# Tuning a helical minibinder against a Megasphaera DUF1667 protein

The target was a DUF1667 domain-containing protein from Megasphaera. Its binding site combined strands, neighbouring loops and a helical surface bearing both nonpolar and charged side chains.

Target sequence: MSTEEKYLNCINCPMGCKIHVTLNADTIITISGNTCPRGEVYARQEIINPQRMLTTTVRIQGGMLPLLPVVSQSTLPKRLIFDCVKVLQGVQIKAPVKMGDVIVHNILNSGVDIIASRDVKEKST

Starting minibinder, 73 residues: SENQQLQDEMVEVQQEAEKELEKNKQKTSIKEVVKKGKEKFEKILTKNGLKMPKETIEEIVIHYIIQLIQLIN

In silico complex, binder last:
């Protein structure tokens, strides 16, 4: 019998329960330590399809910064994060840019936009 | 270009840190990987720092550190 164990901290309830999950070959066997149903739902989601915010940079031409900080508009599947980073390595934009400007629409057909996380003004001599 | 080389180096450090965390998830010192990554990000940006204030360097580093923290969790 081969089992894998994972420990999660639930963020959906004020208790902040420490959740213990056991798995066999990616199949959830047990979930324990949650005090409310939302803890179990959170644990299942985190195991099956972890979601993360993306933060990184894109190249910006003529700006006060050489790299523009960007963030995803909402969470993305964790397994897509580095594929998205690779796409963004191929992107270059021109200053000025305002926070919230869409840099890449619907990245990798995820339904999620990548937006500027701060202003970058045009560099002046 | 200079900005492309800078970005490529930053992303390479990010990817190396992610691979290290994935390799030994339960046994890896998460704090040590984040600390090591921060030092590498700062070194890369400092090599180009003649063009950037220290505060600007720190702002860029924070975005990569936040991503590393996201990947750990």
């Amino acid at each position: 019998m081969s089992t894998e164990e994972k420990y999660l901290n639930c963020i959906n309830c004020p208790m902040g329960c420490k959740i213990h999950v056991t798995l066999n070959a990616d199949t959830i066997i047990t979930i324990s330590g949650n005090t409310c149903p939302r803890g179990e739902v959170y644990a299942r989601q985190e195991i099956i399809n972890p979601q993360r915010m993306l933060t990184t940079t894109v190249r910006i031409q003529g700006g006060m910064l050489p790299l523009l900080p960007v963030v995803s508009q909402s969470t993305l599947p964790k397994r897509l994060i580095f594929d998205c980073v690779k796409v963004l390595q191929g992107v270059q934009i021109k200053a000025p840019v305002k926070m919230g400007d869409v840099i890449v629409h619907n990245i990798l057909n995820s339904g999620v936009d990548i937006i500027a996380s701060r202003d970058v003004k045009e560099k002046s001599t | 270009s200079e900005n492309q080389q800078l970005q490529d180096e930053m992303v390479e450090v990010q990817q190396e840190a992610e691979k290290e965390l994935e390799k030994n998830k339960q046994k890896t010192s998460i704090k040590e990987v984040v600390k090591k990554g921060k030092e590498k990000f700062e070194k890369i940006l400092t090599k180009n720092g003649l063009k950037m204030p220290k505060e600007t360097i720190e702002e860029i580093v924070i975005h990569y550190i936040i991503q590393l923290i996201q990947l750990i969790n």

The binder engaged this site mainly through helices 1 and 3. Each variant was compared with its parent, the best design up to that point. All structures and effects on binding were computed rather than measured.

## 1. Leu6 to Pro and Gln26 to Glu

Binder Leu6, in helix 1, rested against target Pro66 and Leu67, while Gln26, in a loop, had no steady partner. With both mutations, predicted affinity fell sharply, and no reliable pose emerged. Proline lacks a backbone amide hydrogen and may have disrupted the helix, although its effect was not isolated.

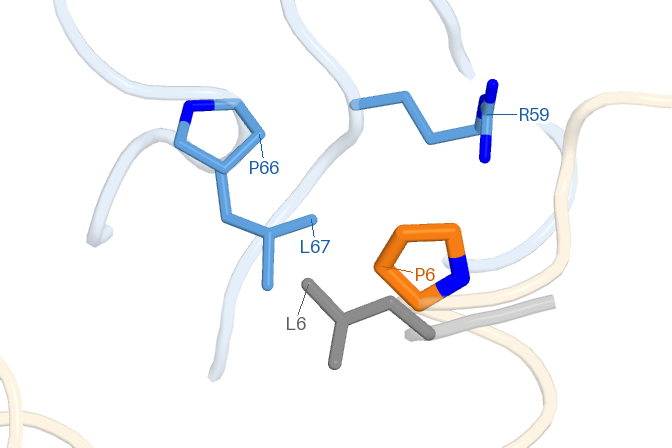
Leu6 to Pro, with the old side chain gray, the new one orange, and target Arg59, Pro66 and Leu67 blue. In every panel, a dashed line is a polar contact in that particular model; some don't hold up in repeat predictions, and the text doesn't count them.

## 2. Leu6 to Ala and Leu71 to Ala

Leu6 lay against target Pro66 and Leu67, and Leu71, in helix 3, against target Ile81 and Phe82. For this binder, the two alanines were predicted to hinder binding severely. The variant could not be placed with confidence, plausibly because it had lost nonpolar surface at two separate patches.

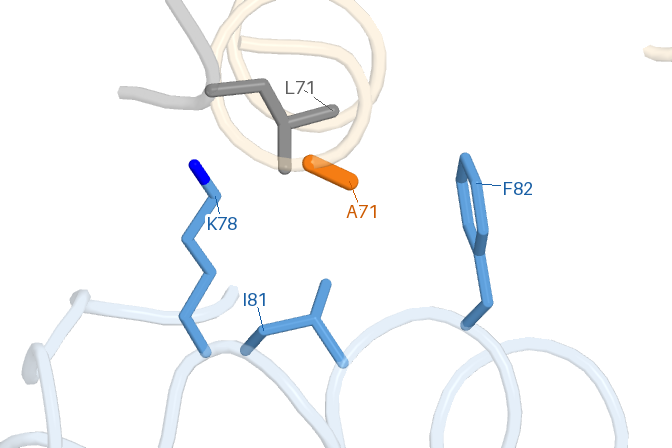
Leu71 to Ala beside target Lys78, Ile81 and Phe82.

## 3. Gln7 to Arg and Gln67 to Asn

Gln7, in helix 1, hydrogen-bonded to the backbone of target Thr57, and Gln67, in helix 3, to that of target Thr55. Together, these interface mutations strongly disfavored modelled binding. With no dependable pose, the cause remained open, although both changed the reach of a hydrogen-bonding side chain.

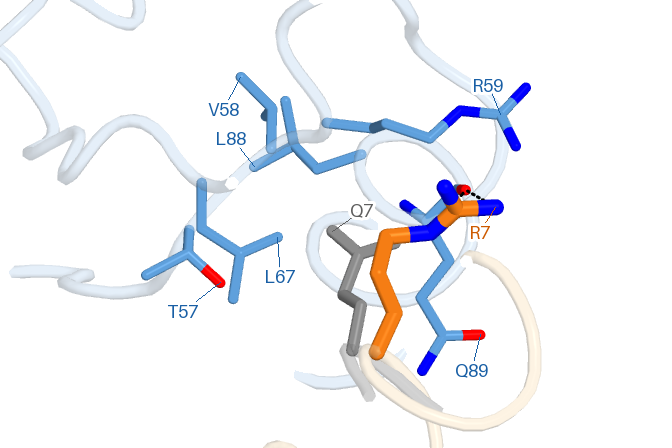
Gln7 to Arg near target Thr57, Arg59, Leu67 and Gln89.

## 4. Asn3 to Asp

Asn3, early in helix 1, touched target Arg59 and hydrogen-bonded to the target backbone at Ile60 and Pro66. Computed affinity dropped steeply, and the binding arrangement became uncertain. Aspartate has nearly the same shape but lacks the amide donor, so a lost hydrogen bond or the added charge was probably responsible.

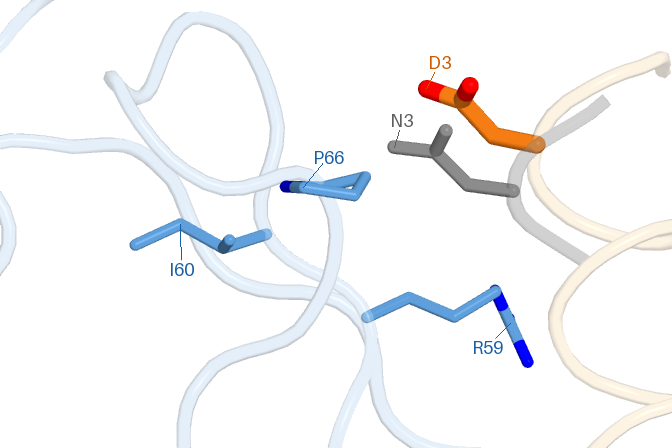
Asn3 to Asp, overlaid on the parent's pose, with target Arg59, Ile60 and Pro66.

## 5. Gln7 to Asn and Leu71 to Tyr

Gln7 sat among target Thr57, Arg59, Leu67 and Gln89, while Leu71 met target Ile81 and Phe82. This pair was predicted to hinder binding greatly. No trustworthy complex was available to show whether the shorter amide, the bulkier ring or both were at fault.

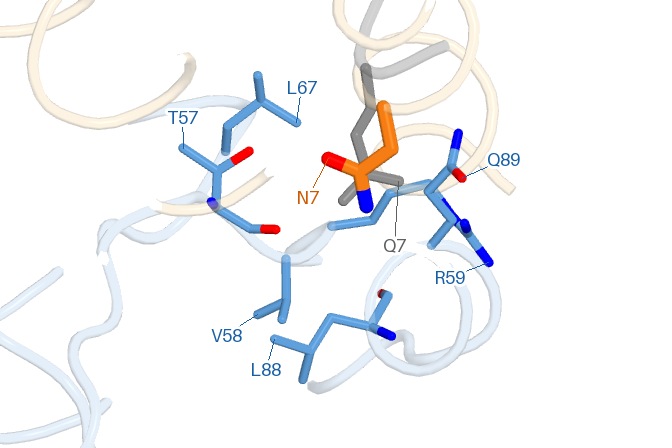
Gln7 to Asn, overlaid on the parent's pose, near target Thr57, Arg59 and Gln89.

## 6. His63 to Asn and Gln70 to Tyr

In helix 3, His63 touched target Pro69 and hydrogen-bonded to Ser117, while Gln70 lay along target Arg52 and bonded to the Met53 backbone. The two mutations disfavored predicted binding.

Asn63 traded the Ser117 bond for bonds to target Thr55 and Thr56. Tyr70 leaned on target Met53 and Thr55 but lost the Met53 hydrogen bond, and binder Gln67 lost a bond to Thr55. The losses apparently outweighed the gains.

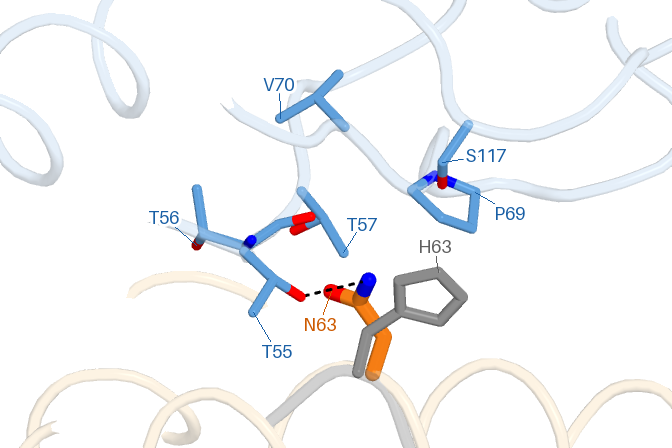
His63 to Asn with target Thr55, Thr56, Pro69 and Ser117.

## 7. Gln4 to Lys

Gln4, in helix 1, rested against target Arg59. With lysine there, expected affinity went far down. No convincing pose was found, but repulsion between neighbouring positive charges was a reasonable explanation.

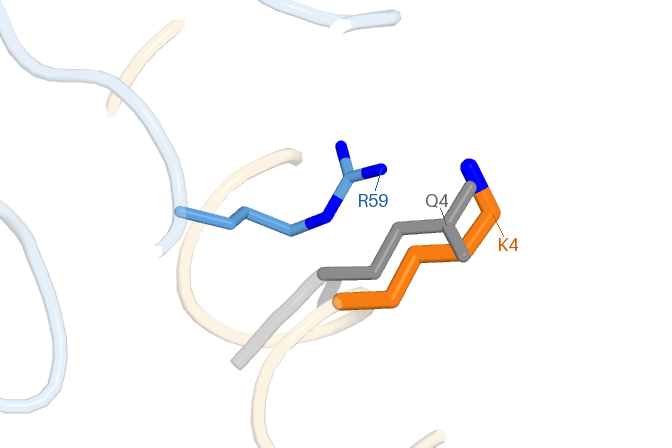
Gln4 to Lys, overlaid on the parent's pose, beside target Arg59.

## 8. Gln7 to His and Leu71 to Met

The parent was still the starting design, with Gln7 bonded to the target Thr57 backbone and Leu71 against target Ile81 and Phe82. These mutations were predicted to help binding, and both were carried forward.

His7 kept the backbone bond, added one to the Thr57 side chain, and nestled against target Thr57 and Val58. Met71 contacted target Lys78 and Ile81, while binder Glu18 loosened from target Phe82. Histidine's flat, polar ring may have suited the strand, but neither mutation could be credited alone.

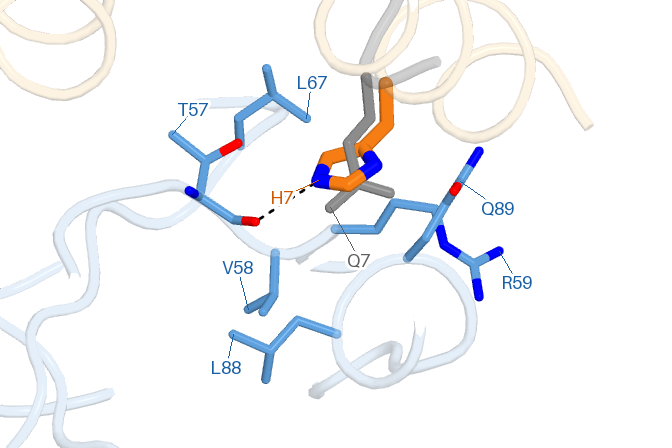
Gln7 to His among target Thr57, Val58, Arg59 and Leu67.

## 9. Thr56 to Asp and Gln70 to Asn

Binder Thr56, in helix 3, touched target Leu65, and Gln70 hydrogen-bonded to target Arg52 and Met53. Mutating both strongly disfavored computed binding. Asp56 gained a salt bridge to target Arg118, while Asn70 lost its backbone bond to Arg52. The new charge pair was evidently not enough to offset the costs.

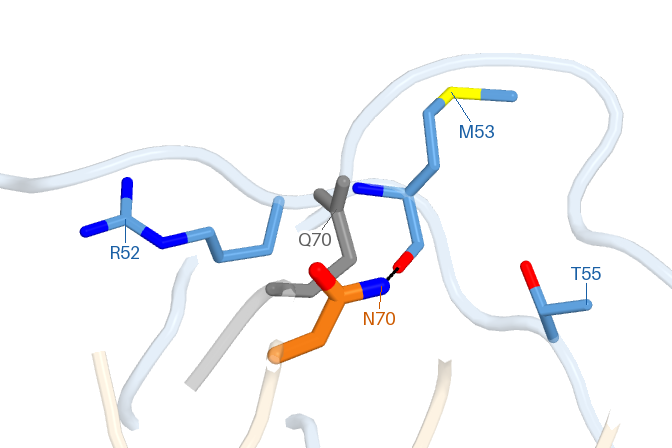
Gln70 to Asn beside target Arg52, Met53 and Thr55.

## 10. Met52 to Ile and Thr56 to Asp

Binder Met52, in a loop, met target Pro66, and binder Thr56 met target Leu65. Predicted affinity declined steeply, leaving no credible pose. A branched residue and a carboxylate may have fitted this nonpolar loop poorly, though their effects could not be separated.

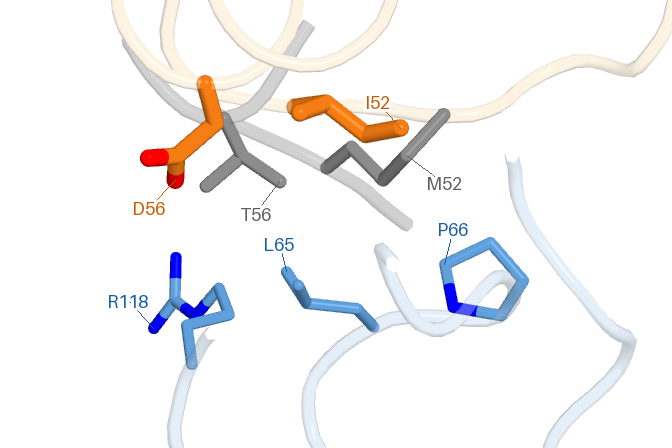
Met52 to Ile and Thr56 to Asp, overlaid on the parent's pose, with target Leu65, Pro66 and Arg118.

## 11. Asp8 to Met

Asp8, in helix 1, hydrogen-bonded to target Gln89. For this binder, methionine was expected to hinder binding. It only grazed Gln89, and binder Gln4 lost its hold on target Arg59. Polar contacts had seemingly been surrendered with little nonpolar burial in return.

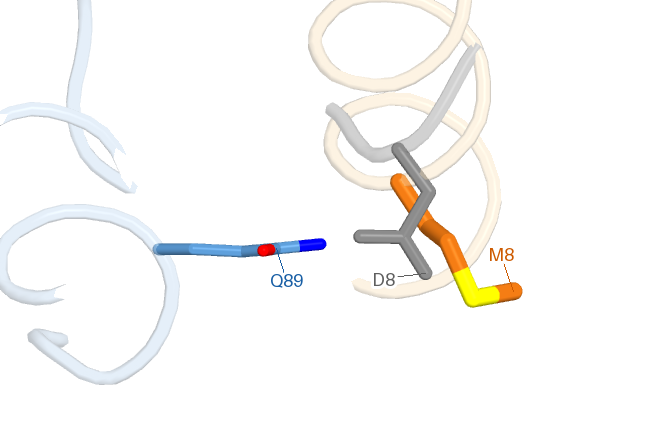
Asp8 to Met beside target Gln89.

## 12. Glu18 to Phe

Glu18, further along helix 1, made only marginal contact with target Phe82. Phenylalanine here favored modelled binding, and the variant became the parent.

The ring settled against target Ile81, Phe82 and Val85, a hydrophobic patch with little to offer a carboxylate. Covering it probably outweighed losses elsewhere, including the bond from binder His63 to target Ser117.

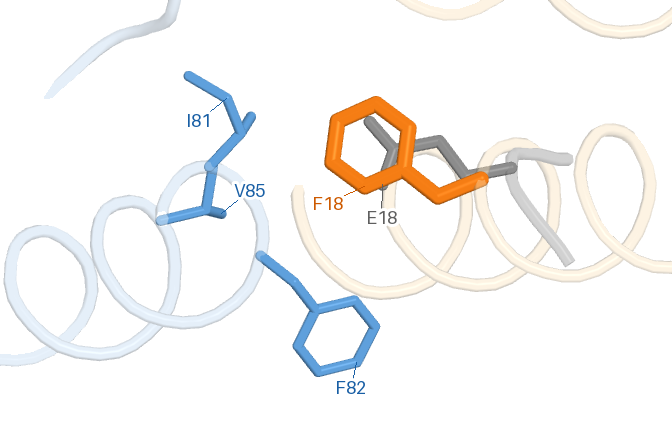
Glu18 to Phe with target Ile81, Phe82 and Val85.

## 13. Gln70 to Asn

Gln70 lay along target Arg52 and hydrogen-bonded to both it and Met53. With this mutation alone, computed affinity fell sharply. Asn70 kept both bonds but no longer packed against Arg52, and contacts shifted elsewhere. Glutamine's extra methylene may have allowed bonding and packing together.

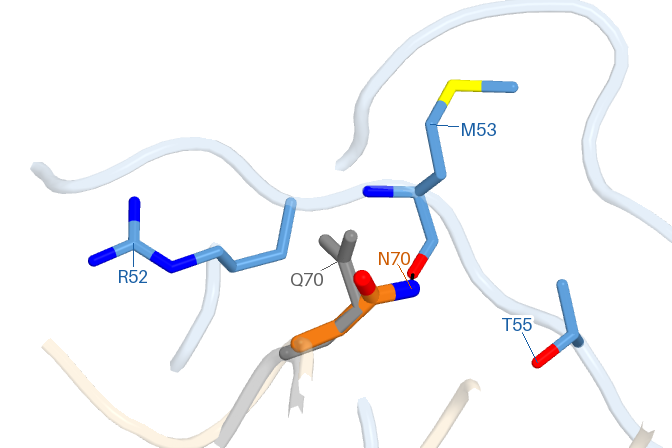
Gln70 to Asn near target Arg52, Met53 and Thr55.

## 14. Gln15 to Leu

Gln15, in helix 1, touched target Phe82 and Val85 and bonded to the Phe82 backbone. Leucine was predicted to help binding and was kept. It gave up the hydrogen bond but retained both neighbours and reached target Lys86. Nonpolar coverage seemed more valuable here than that bond.

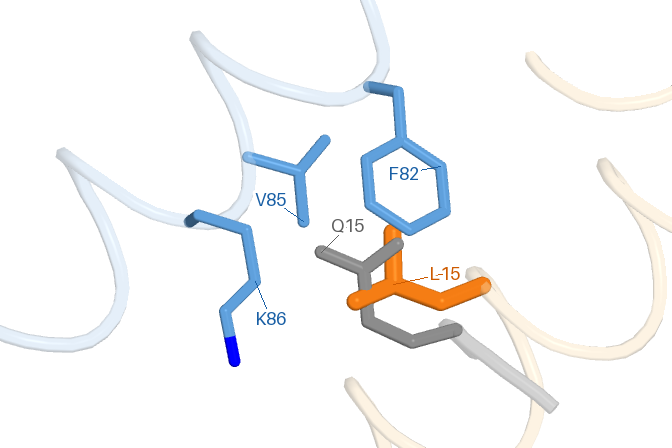
Gln15 to Leu with target Phe82, Val85 and Lys86.

## 15. Leu15 to Phe

The new Leu15 lay against target Phe82, Val85 and Lys86. Phenylalanine had a roughly neutral influence on predicted binding, so leucine stayed. The ring met the same residues, while binder Lys19 lost contact with Phe82, suggesting that extra bulk added little.

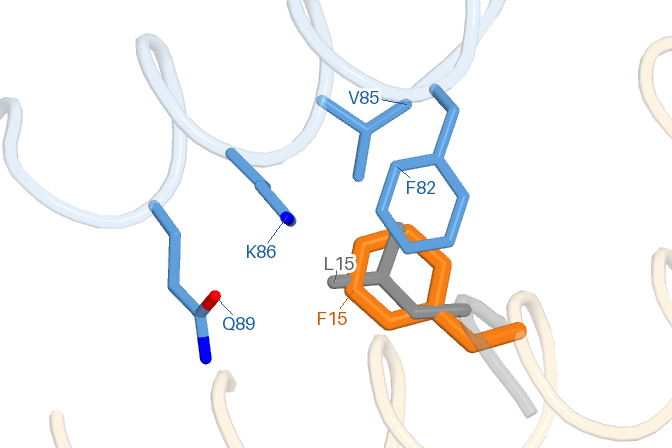
Leu15 to Phe near target Phe82, Val85, Lys86 and Gln89.

## 16. Gln70 to Phe

Gln70 still rested on target Arg52 and bonded to the Met53 backbone. With phenylalanine, expected affinity went down. The ring touched Met53 but could not hydrogen-bond to it, and binder His63 lost bonds to target Thr56 and Val70. As with tyrosine, aromatic contact appeared a poor substitute for the amide.

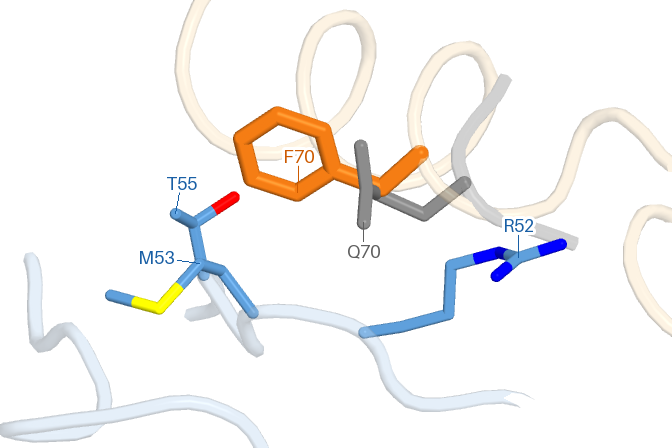
Gln70 to Phe beside target Arg52, Met53 and Thr55.

## The resulting design

Variant 14 was the best overall, with far better predicted binding than the start. It carried Gln7 to His, Gln15 to Leu, Glu18 to Phe and Leu71 to Met.

Final sequence: SENQQLHDEMVEVQLEAFKELEKNKQKTSIKEVVKKGKEKFEKILTKNGLKMPKETIEEIVIHYIIQLIQMIN

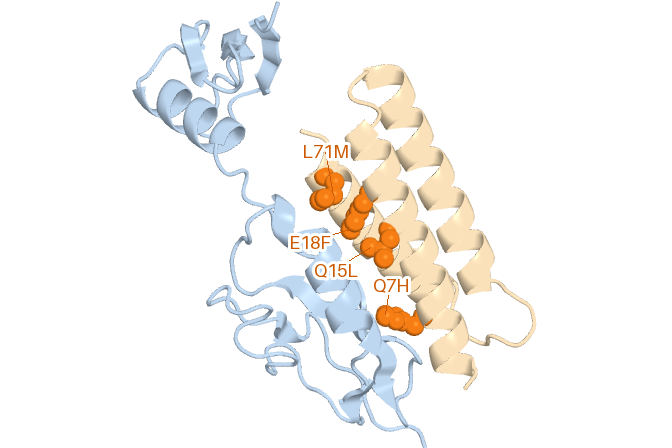
The final complex, with the target pale blue, the binder pale orange and the mutated side chains as orange spheres.

## What this target wants from a binder

The predictions favored nonpolar side chains over target Ile81, Phe82 and Val85: phenylalanine at binder position 18, and leucine or phenylalanine at 15. Histidine at 7 and methionine at 71 were favored as a pair.

Elsewhere, they favored closely matched polar groups: binder Asn3 at the target Ile60 backbone, Asp8 at target Gln89, and Gln70 at target Arg52 and Met53. Binder His63, Tyr64 and Gln67 lined the target's Thr55 to Thr57 strand, while binder Leu6, Met52 and Thr56 covered target Leu65 to Leu67, although none of these six was mutated alone.

The predictions argued against lysine facing target Arg59, aspartate at binder position 3, methionine at 8, and a shorter or aromatic residue at 70. Paired mutations also cautioned against proline in helix 1, trimming interface leucines to alanine, and aspartate beside target Leu65.